The target was the ribonuclease VapC: MTTAVLDASAILALLRGEPGADKVKAVLPGAAVTTVNLSEVVGHFARNGIAEADVRSVLGPLPLERIPFDEDLAYAAGTLLPLTRTAGLSLGDRACLALARRLGVPAVTADRPWRGIAGAVGVAVDVIR

The starting binder was a nanobody (VHH): EVQLVESGGGLVQPGRSLTLSCAASGFDSDTNYMGWYRQAPGKQRELVAAIIGLLISYADSVKGRFTISRDNAKNSIYLQMNSLRPEDTALYYCARLEWEGDNLIADYWGQGTQVTVSS

The two are predicted to dock like this:
Amino acid sequence: MTTAVLDASAILALLRGEPGADKVKAVLPGAAVTTVNLSEVVGHFARNGIAEADVRSVLGPLPLERIPFDEDLAYAAGTLLPLTRTAGLSLGDRACLALARRLGVPAVTADRPWRGIAGAVGVAVDVIR
Amino acid sequence: EVQLVESGGGLVQPGRSLTLSCAASGFDSDTNYMGWYRQAPGKQRELVAAIIGLLISYADSVKGRFTISRDNAKNSIYLQMNSLRPEDTALYYCARLEWEGDNLIADYWGQGTQVTVSS
């Protein structure tokens, strides 16, 4: 019973204690994340020399469903490219939106430009700050 | 202006324990972004343990033996060092950490407190 899909920026806001972290915490029960966005979060810490085990220790207990980026999501994310071109969204951003559209739930992000493409994509976007 | 004052260093025998303290003062005193580094003679300064928002990180060499903790009311962090070894001998520094974009940096340092592990 998934109620929202988080992108990497939302998860990082929670983990880093940034503005909007409380909004992320509030939606965390019932939230999902694609494994592409999870990889972006892990990579953020890895580039700073943080061991995988320490990242797993903080992410593992979160009540956050991890959704594999499978072939169906790959096609869905790819087909979003022309609809999101004006906002310059990454593959991870489109993976998040594709899952949110599949599930019919909001995408939760810290990136304000997502508001401008929400209508074209058909996904409600909740910007946390 | 942030100021960091370490204490608790000393000379101890192998296998013993020490607790280091670091008191932070100044504007925006937040113990959610602080860490412990160490520098042995002739070596580069290395991260020992850090609090990085919700994440706690340890160097592999100290994991399971050292524990970082914080007391926000006192604007302080601590390093509990158990099962000390001669290779833990170093000058231990407290640092404040900050995200500069995607890069985690140490922007303020204390003067350091010496830990010497020798029989």
């Amino acid at each position: 019973m998934t109620t929202a899909v988080l992108d990497a920026s939302a998860i990082l806001a929670l983990l880093r204690g940034e503005p909007g972290a409380d909004k992320v915490k509030a939606v965390l029960p019932g939230a999902a994340v694609t494994t592409v966005n999870l990889s972006e979060v892990v990579g953020h810490f890895a580039r700073n020399g943080i061991a995988e085990a320490d990242v797993r220790s903080v992410l593992g207990p979160l009540p956050l469903e991890r959704i594999p980026f499978d072939e169906d999501l790959a096609y869905a994310a790819g087909t979003l490219l022309p609809l999101t071109r004006t906002a310059g969204l990454s593959l991870g951003d489109r993976a998040c939106l594709a899952l949110a559209r599949r599930l019919g739930v909001p995408a939760v992000t810290a990136d304000r430009p997502w508001r401008g493409i929400a209508g074209a994509v058909g996904v409600a976007v909740d910007v946390i700050r | 202006e942030v100021q960091l004052v370490e204490s608790g260093g000393g000379l101890v025998q192998p296998g013993r324990s020490l607790t280091l303290s670091c008191a932070a003062s100044g504007f925006d005193s937040d113990t959610n972004y602080m860490g412990w580094y160490r520098q042995a003679p002739g070596k580069q300064r290395e991260l020992v343990a850090a609090i990085i928002g919700l994440l706690i990180s340890y160097a592999d060499s100290v994991k399971g033996r050292f524990t970082i903790s914080r007391d926000n009311a006192k604007n302080s962090i601590y390093l509990q060092m158990n099962s000390l070894r001669p290779e833990d001998t170093a000058l231990y520094y407290c640092a404040r950490l900050e995200w500069e974009g995607d890069n985690l940096i140490a922007d303020y340092w204390g003067q350091g407190t010496q830990v010497t592990v020798s029989s």

The site was mostly helical, with a hydrophobic patch formed by target L14, L15, F45, I50, V55 and V58, and polar contacts offered by target R16, H44, R47, N48 and D54. The nanobody met the patch with I52, L54 and L55 of CDR2, while in CDR3 its W99 lay against target R16, H44, F45 and N48. Residues are numbered sequentially along each chain, not by an antibody scheme. Every gain, loss or lack of change described here, like every structure, was computed rather than measured. Each mutant was made from and compared with the reference, meaning the best design up to that point.

The first mutant, I105->V, left the modelled interaction about the same. Neither isoleucine nor the smaller valine kept up any contact with the target from this CDR3 position, so the lost methyl group probably had little to do at the interface. The starting design remained the reference.

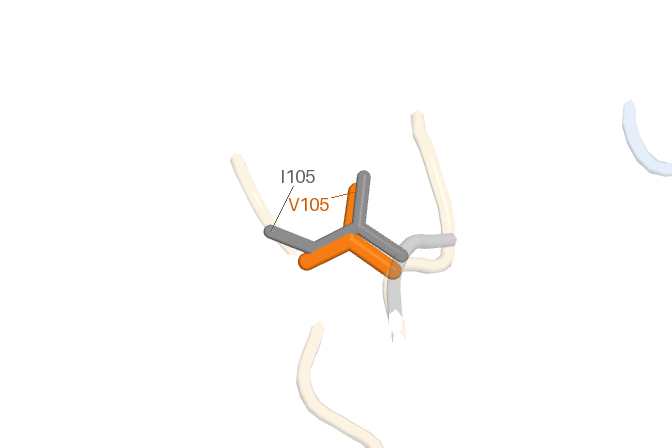
Binder edit I105->V is shown with the old side chain gray and the new one orange; target residues, blue in the close-ups, are too distant to appear here. Here and below, any dashes link polar atoms that lie close in one sampled model; the text counts only contacts that most of the models share.

With L54->D, the modelled interaction got weaker. This CDR2 leucine had rested against target L14 and L15 and shared a backbone-to-backbone hydrogen bond with L15. The aspartate kept none of that and only grazed target V58, while the neighbouring binder L55 lost its contact with target V55. A short, charged side chain is costly to remove from water, which probably made it a poor partner for these leucines. The edit was dropped.

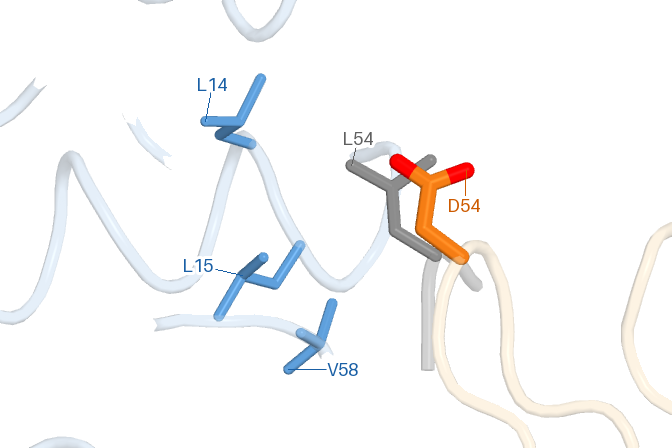
Binder edit L54->D is shown with target L14, L15 and V58.

The mutant L55->Q + Y58->R + N103->L made the modelled interaction much weaker and was discarded. In the reference, binder L55 sat among target F45, I50, V55 and V58, the backbone of binder Y58 hydrogen-bonded to target D54, and binder N103 hydrogen-bonded to target R47. The mutant could not be placed reliably, so its new contacts were unknown. A polar glutamine in the hydrophobic patch was a plausible cause, but the three edits could not be separated.

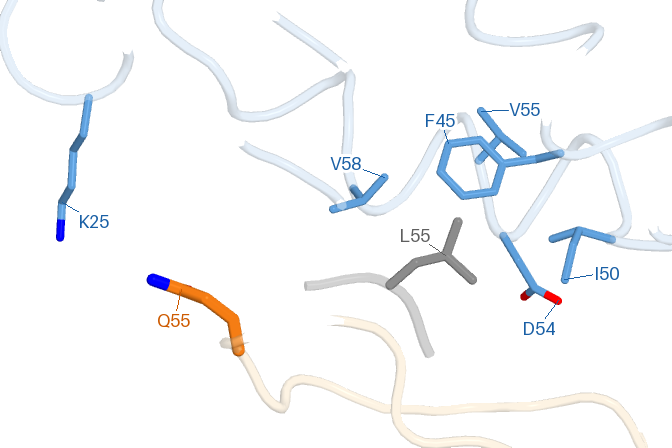
Binder edit L55->Q is overlaid on the reference pose, with target F45, I50, D54, V55 and V58.

On its own, L55->R also gave a much weaker modelled interaction. The leucine's packing against target F45, I50, V55 and V58 gave way to a complex with no dependable arrangement. Here a single edit was enough, presumably because a long, charged arginine could not replace a compact hydrocarbon among nonpolar neighbours. The reference kept its leucine.

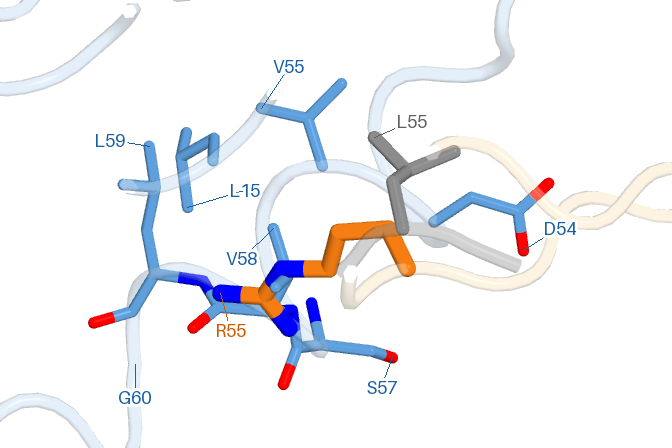
Binder edit L55->R is overlaid on the reference pose, near target L15, D54, V55 and V58.

With A106->V, the modelled interaction got stronger. Neither side chain made a lasting contact with the target, so the contacts did not explain the gain. The branched valine may have steadied CDR3, though that is conjecture. This mutant became the reference, and V106 was carried forward.

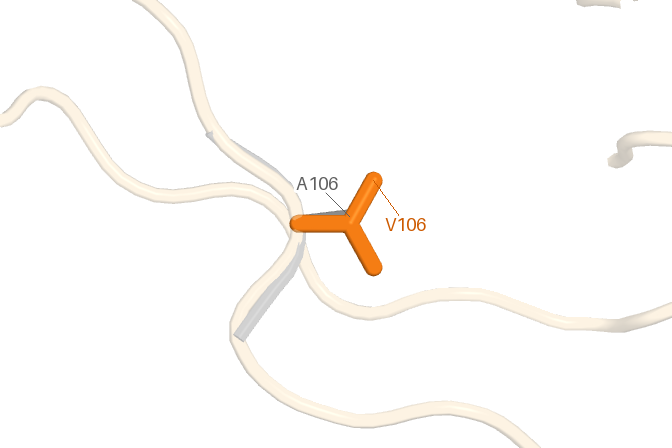
Binder edit A106->V is shown, with no target residue near enough to draw.

Combining Y33->D + S57->A + N103->P left the modelled interaction much weaker. Each of the original binder residues had supplied a hydrogen bond: Y33 in CDR1 to the backbone of target R16, S57 in CDR2 to target D54, and N103 in CDR3 to target R47. No trustworthy pose emerged for the mutant. Losing those bonds together might have been responsible, as might proline's constraint on the CDR3 backbone. None of the edits was kept.

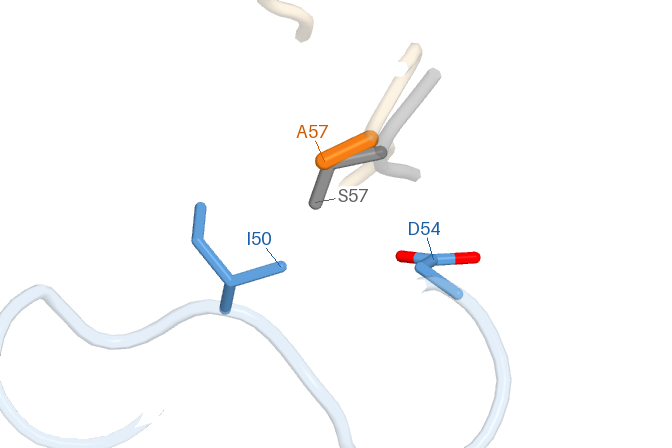
Binder edit S57->A is shown with target I50 and D54.

The modelled interaction was essentially unchanged by D102->E. In CDR3, the aspartate had lain against target H44 and R47, with a backbone hydrogen bond to target N48. The longer glutamate kept that bond and the R47 packing, and formed a salt bridge with R47, but no longer touched H44. The gain and loss may have cancelled, and the reference retained D102.

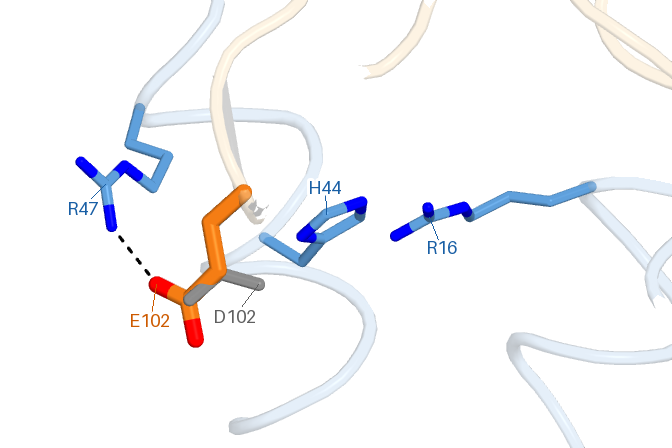
Binder edit D102->E is shown with target R16, H44 and R47.

For L55->F + S57->H + W99->E, the modelled interaction was much weaker, and the reference stood. These edits reached the leucine in the hydrophobic patch, the serine bonded to target D54, and the tryptophan spanning target R16, H44, F45 and N48. The mutant's placement was too uncertain to read contacts from. Phenylalanine and histidine may have crowded CDR2, and glutamate lacks tryptophan's broad ring surface, but no single edit could be blamed.

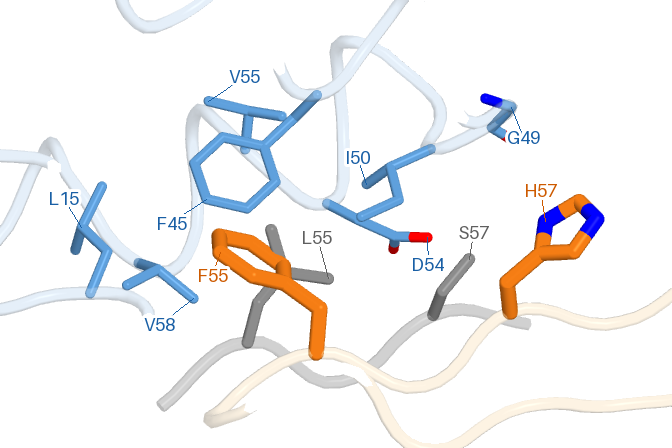
Binder edits L55->F + S57->H are shown with target L15, F45, I50, D54, V55 and V58.

The mutant G53->M + I56->K + G101->E likewise had a much weaker modelled interaction and was set aside. Before the edits, binder G53 had only brushed target L15 and R16, binder I56 had grazed target D54, and the backbone of binder G101 had hydrogen-bonded to target R16. Afterwards there was no well-defined complex to inspect. Glycine fits tight spaces and unusual backbone angles, so replacing one in each of CDR2 and CDR3 could have distorted the loops, although the lysine may also have contributed.

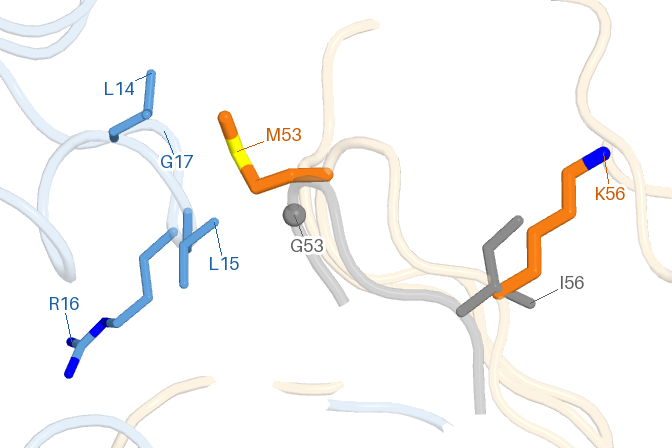
Binder edits G53->M + I56->K are overlaid on the reference pose, with target L14, L15, R16 and G17.

With L54->H + L55->I + L104->Q, the modelled interaction got much weaker. Binder L54 and L55 had covered the hydrophobic patch, while binder L104 had leaned on target N48 and hydrogen-bonded to it through the backbone. The mutant found no reliable position and was not kept. Histidine and glutamine added polarity where leucines had packed, which may have been enough, so the result did not show whether isoleucine alone would be tolerated at binder position 55.

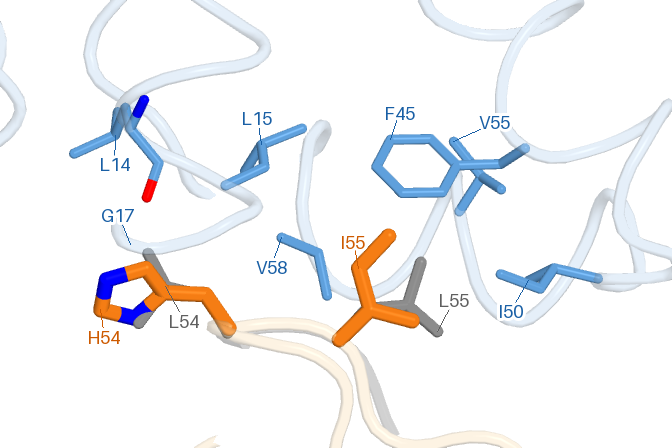
Binder edits L54->H + L55->I are shown with target L14, L15, F45, I50, V55 and V58.

The combination I52->T + L55->E + L104->H produced a much weaker modelled interaction and was also dropped. Binder I52 and L55 had both packed against target I50, and binder L104 against target N48. New contacts could not be assigned with any confidence. A charge in the hydrophobic patch was a likely problem, given L55->R, but the other two edits could have added to the loss.

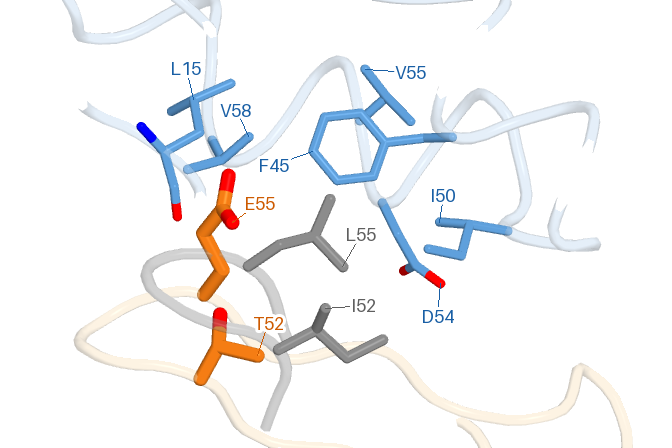
Binder edits I52->T + L55->E are overlaid on the reference pose, with target L15, F45, I50, D54, V55 and V58.

After L55->P + S57->T + L104->K, the modelled interaction was again much weaker. The original residues had engaged the hydrophobic patch, target D54 and target N48, respectively, whereas the mutant had no convincing pose. Proline lacks leucine's reach and restricts the backbone, so it may have disrupted CDR2, but its effect was not isolated. The reference did not change.

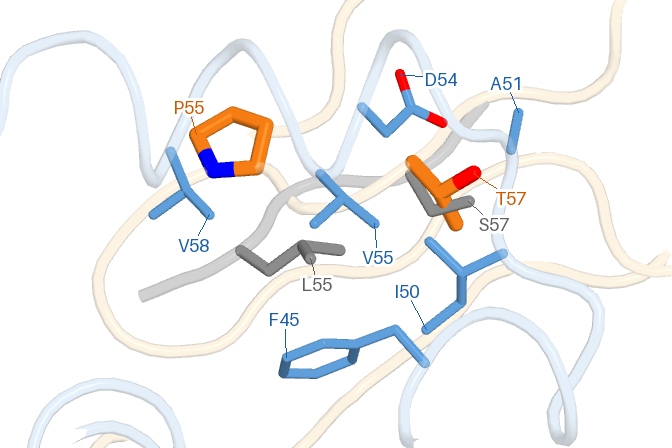
Binder edits L55->P + S57->T are overlaid on the reference pose, with target F45, I50, A51, D54, V55 and V58.

The edit G53->N made the modelled interaction stronger. Where glycine had only skimmed target L15 and R16, asparagine packed against both and hydrogen-bonded to the backbone of L15. Its small amide side chain apparently filled unused space and found a polar partner there. Glycine was therefore not required at this position, whatever had happened in the mutant containing G53->M. The new reference carried N53 and V106.

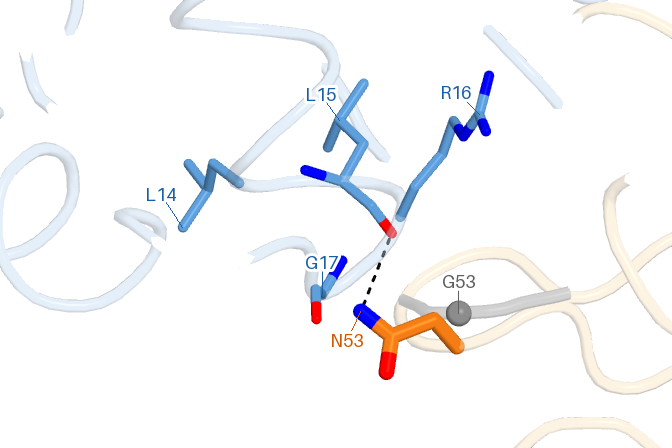
Binder edit G53->N is shown with target L14, L15, R16 and G17.

With I56->N, the modelled interaction held about level. Both side chains made only glancing contact with target D54, consistent with a peripheral position in CDR2. The hydrogen bond from binder S57 to target D54 disappeared without evident cost, suggesting that it contributed little. The edit was not carried forward.

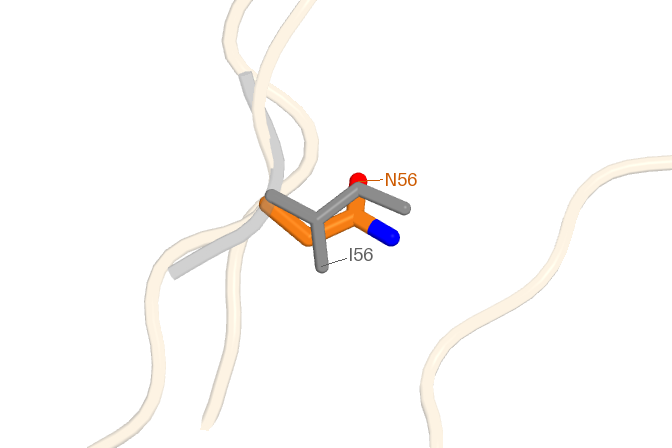
Binder edit I56->N is shown, with no target residue near enough to draw.

The mutant S57->A + Y58->F + N103->D gave a stronger modelled interaction and became the reference. Binder A57 still packed against target I50, although the serine's hydrogen bond to target D54 was gone. Binder F58 kept the backbone hydrogen bond to target D54, which did not need the tyrosine hydroxyl. Binder D103 formed a salt bridge with target R47 in place of a neutral hydrogen bond. That charge pairing was chemically attractive, but no mutant isolated it, so the gain belonged to the three edits together. The result also suggested that S57->A had not been the main problem when combined with Y33->D + N103->P.

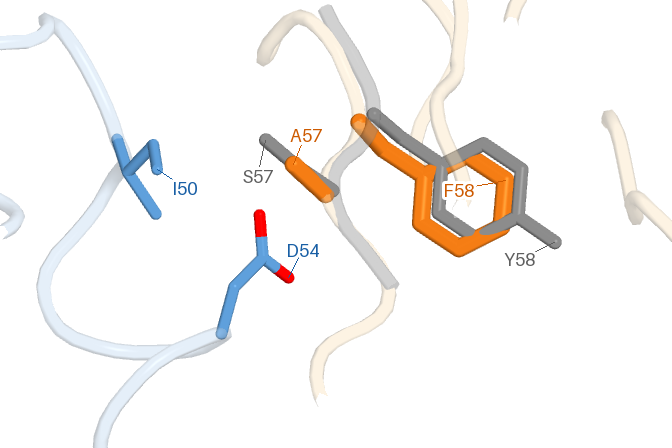
Binder edits S57->A + Y58->F are shown with target I50 and D54.

The best design overall thus carried G53->N + S57->A + Y58->F + N103->D + A106->V. Its modelled interaction was much stronger than that of the starting nanobody, and its interface was predicted with confidence.

Its sequence was: EVQLVESGGGLVQPGRSLTLSCAASGFDSDTNYMGWYRQAPGKQRELVAAIINLLIAFADSVKGRFTISRDNAKNSIYLQMNSLRPEDTALYYCARLEWEGDDLIVDYWGQGTQVTVSS

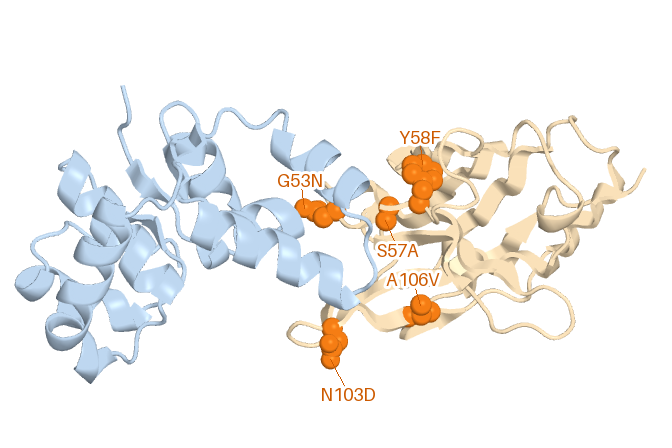
The whole final complex is shown with the target pale blue, the binder pale orange and the side chains that differ from the start as orange spheres.

Against this target, the predictions favored a hydrophobic CDR2 core, with binder L54 on target L14 and L15, and binder L55 among target F45, I50, V55 and V58. Beside it they favored a small amide at binder position 53, able to bond to the backbone of target L15. Binder I52 and a small residue at position 57 covered target I50, while target D54 was held by the backbone of binder F58 and a salt bridge from framework K63.

In CDR3, the preferred design placed acidic residues at positions 102 and 103 beside target R47, with aspartate and glutamate about equal at 102. Valine was favored at binder position 106 for reasons the contacts did not reveal. The design also retained the broad aromatic W99, along with Y33 and G101 bonded to target R16 and L104 against target N48, although these binder residues were only ever changed in combinations. The clearest thing to avoid was charge in the hydrophobic patch, as with aspartate at binder position 54 or arginine at 55. Every mutant that replaced L55 was predicted to bind much more weakly, which made leucine the safest choice there.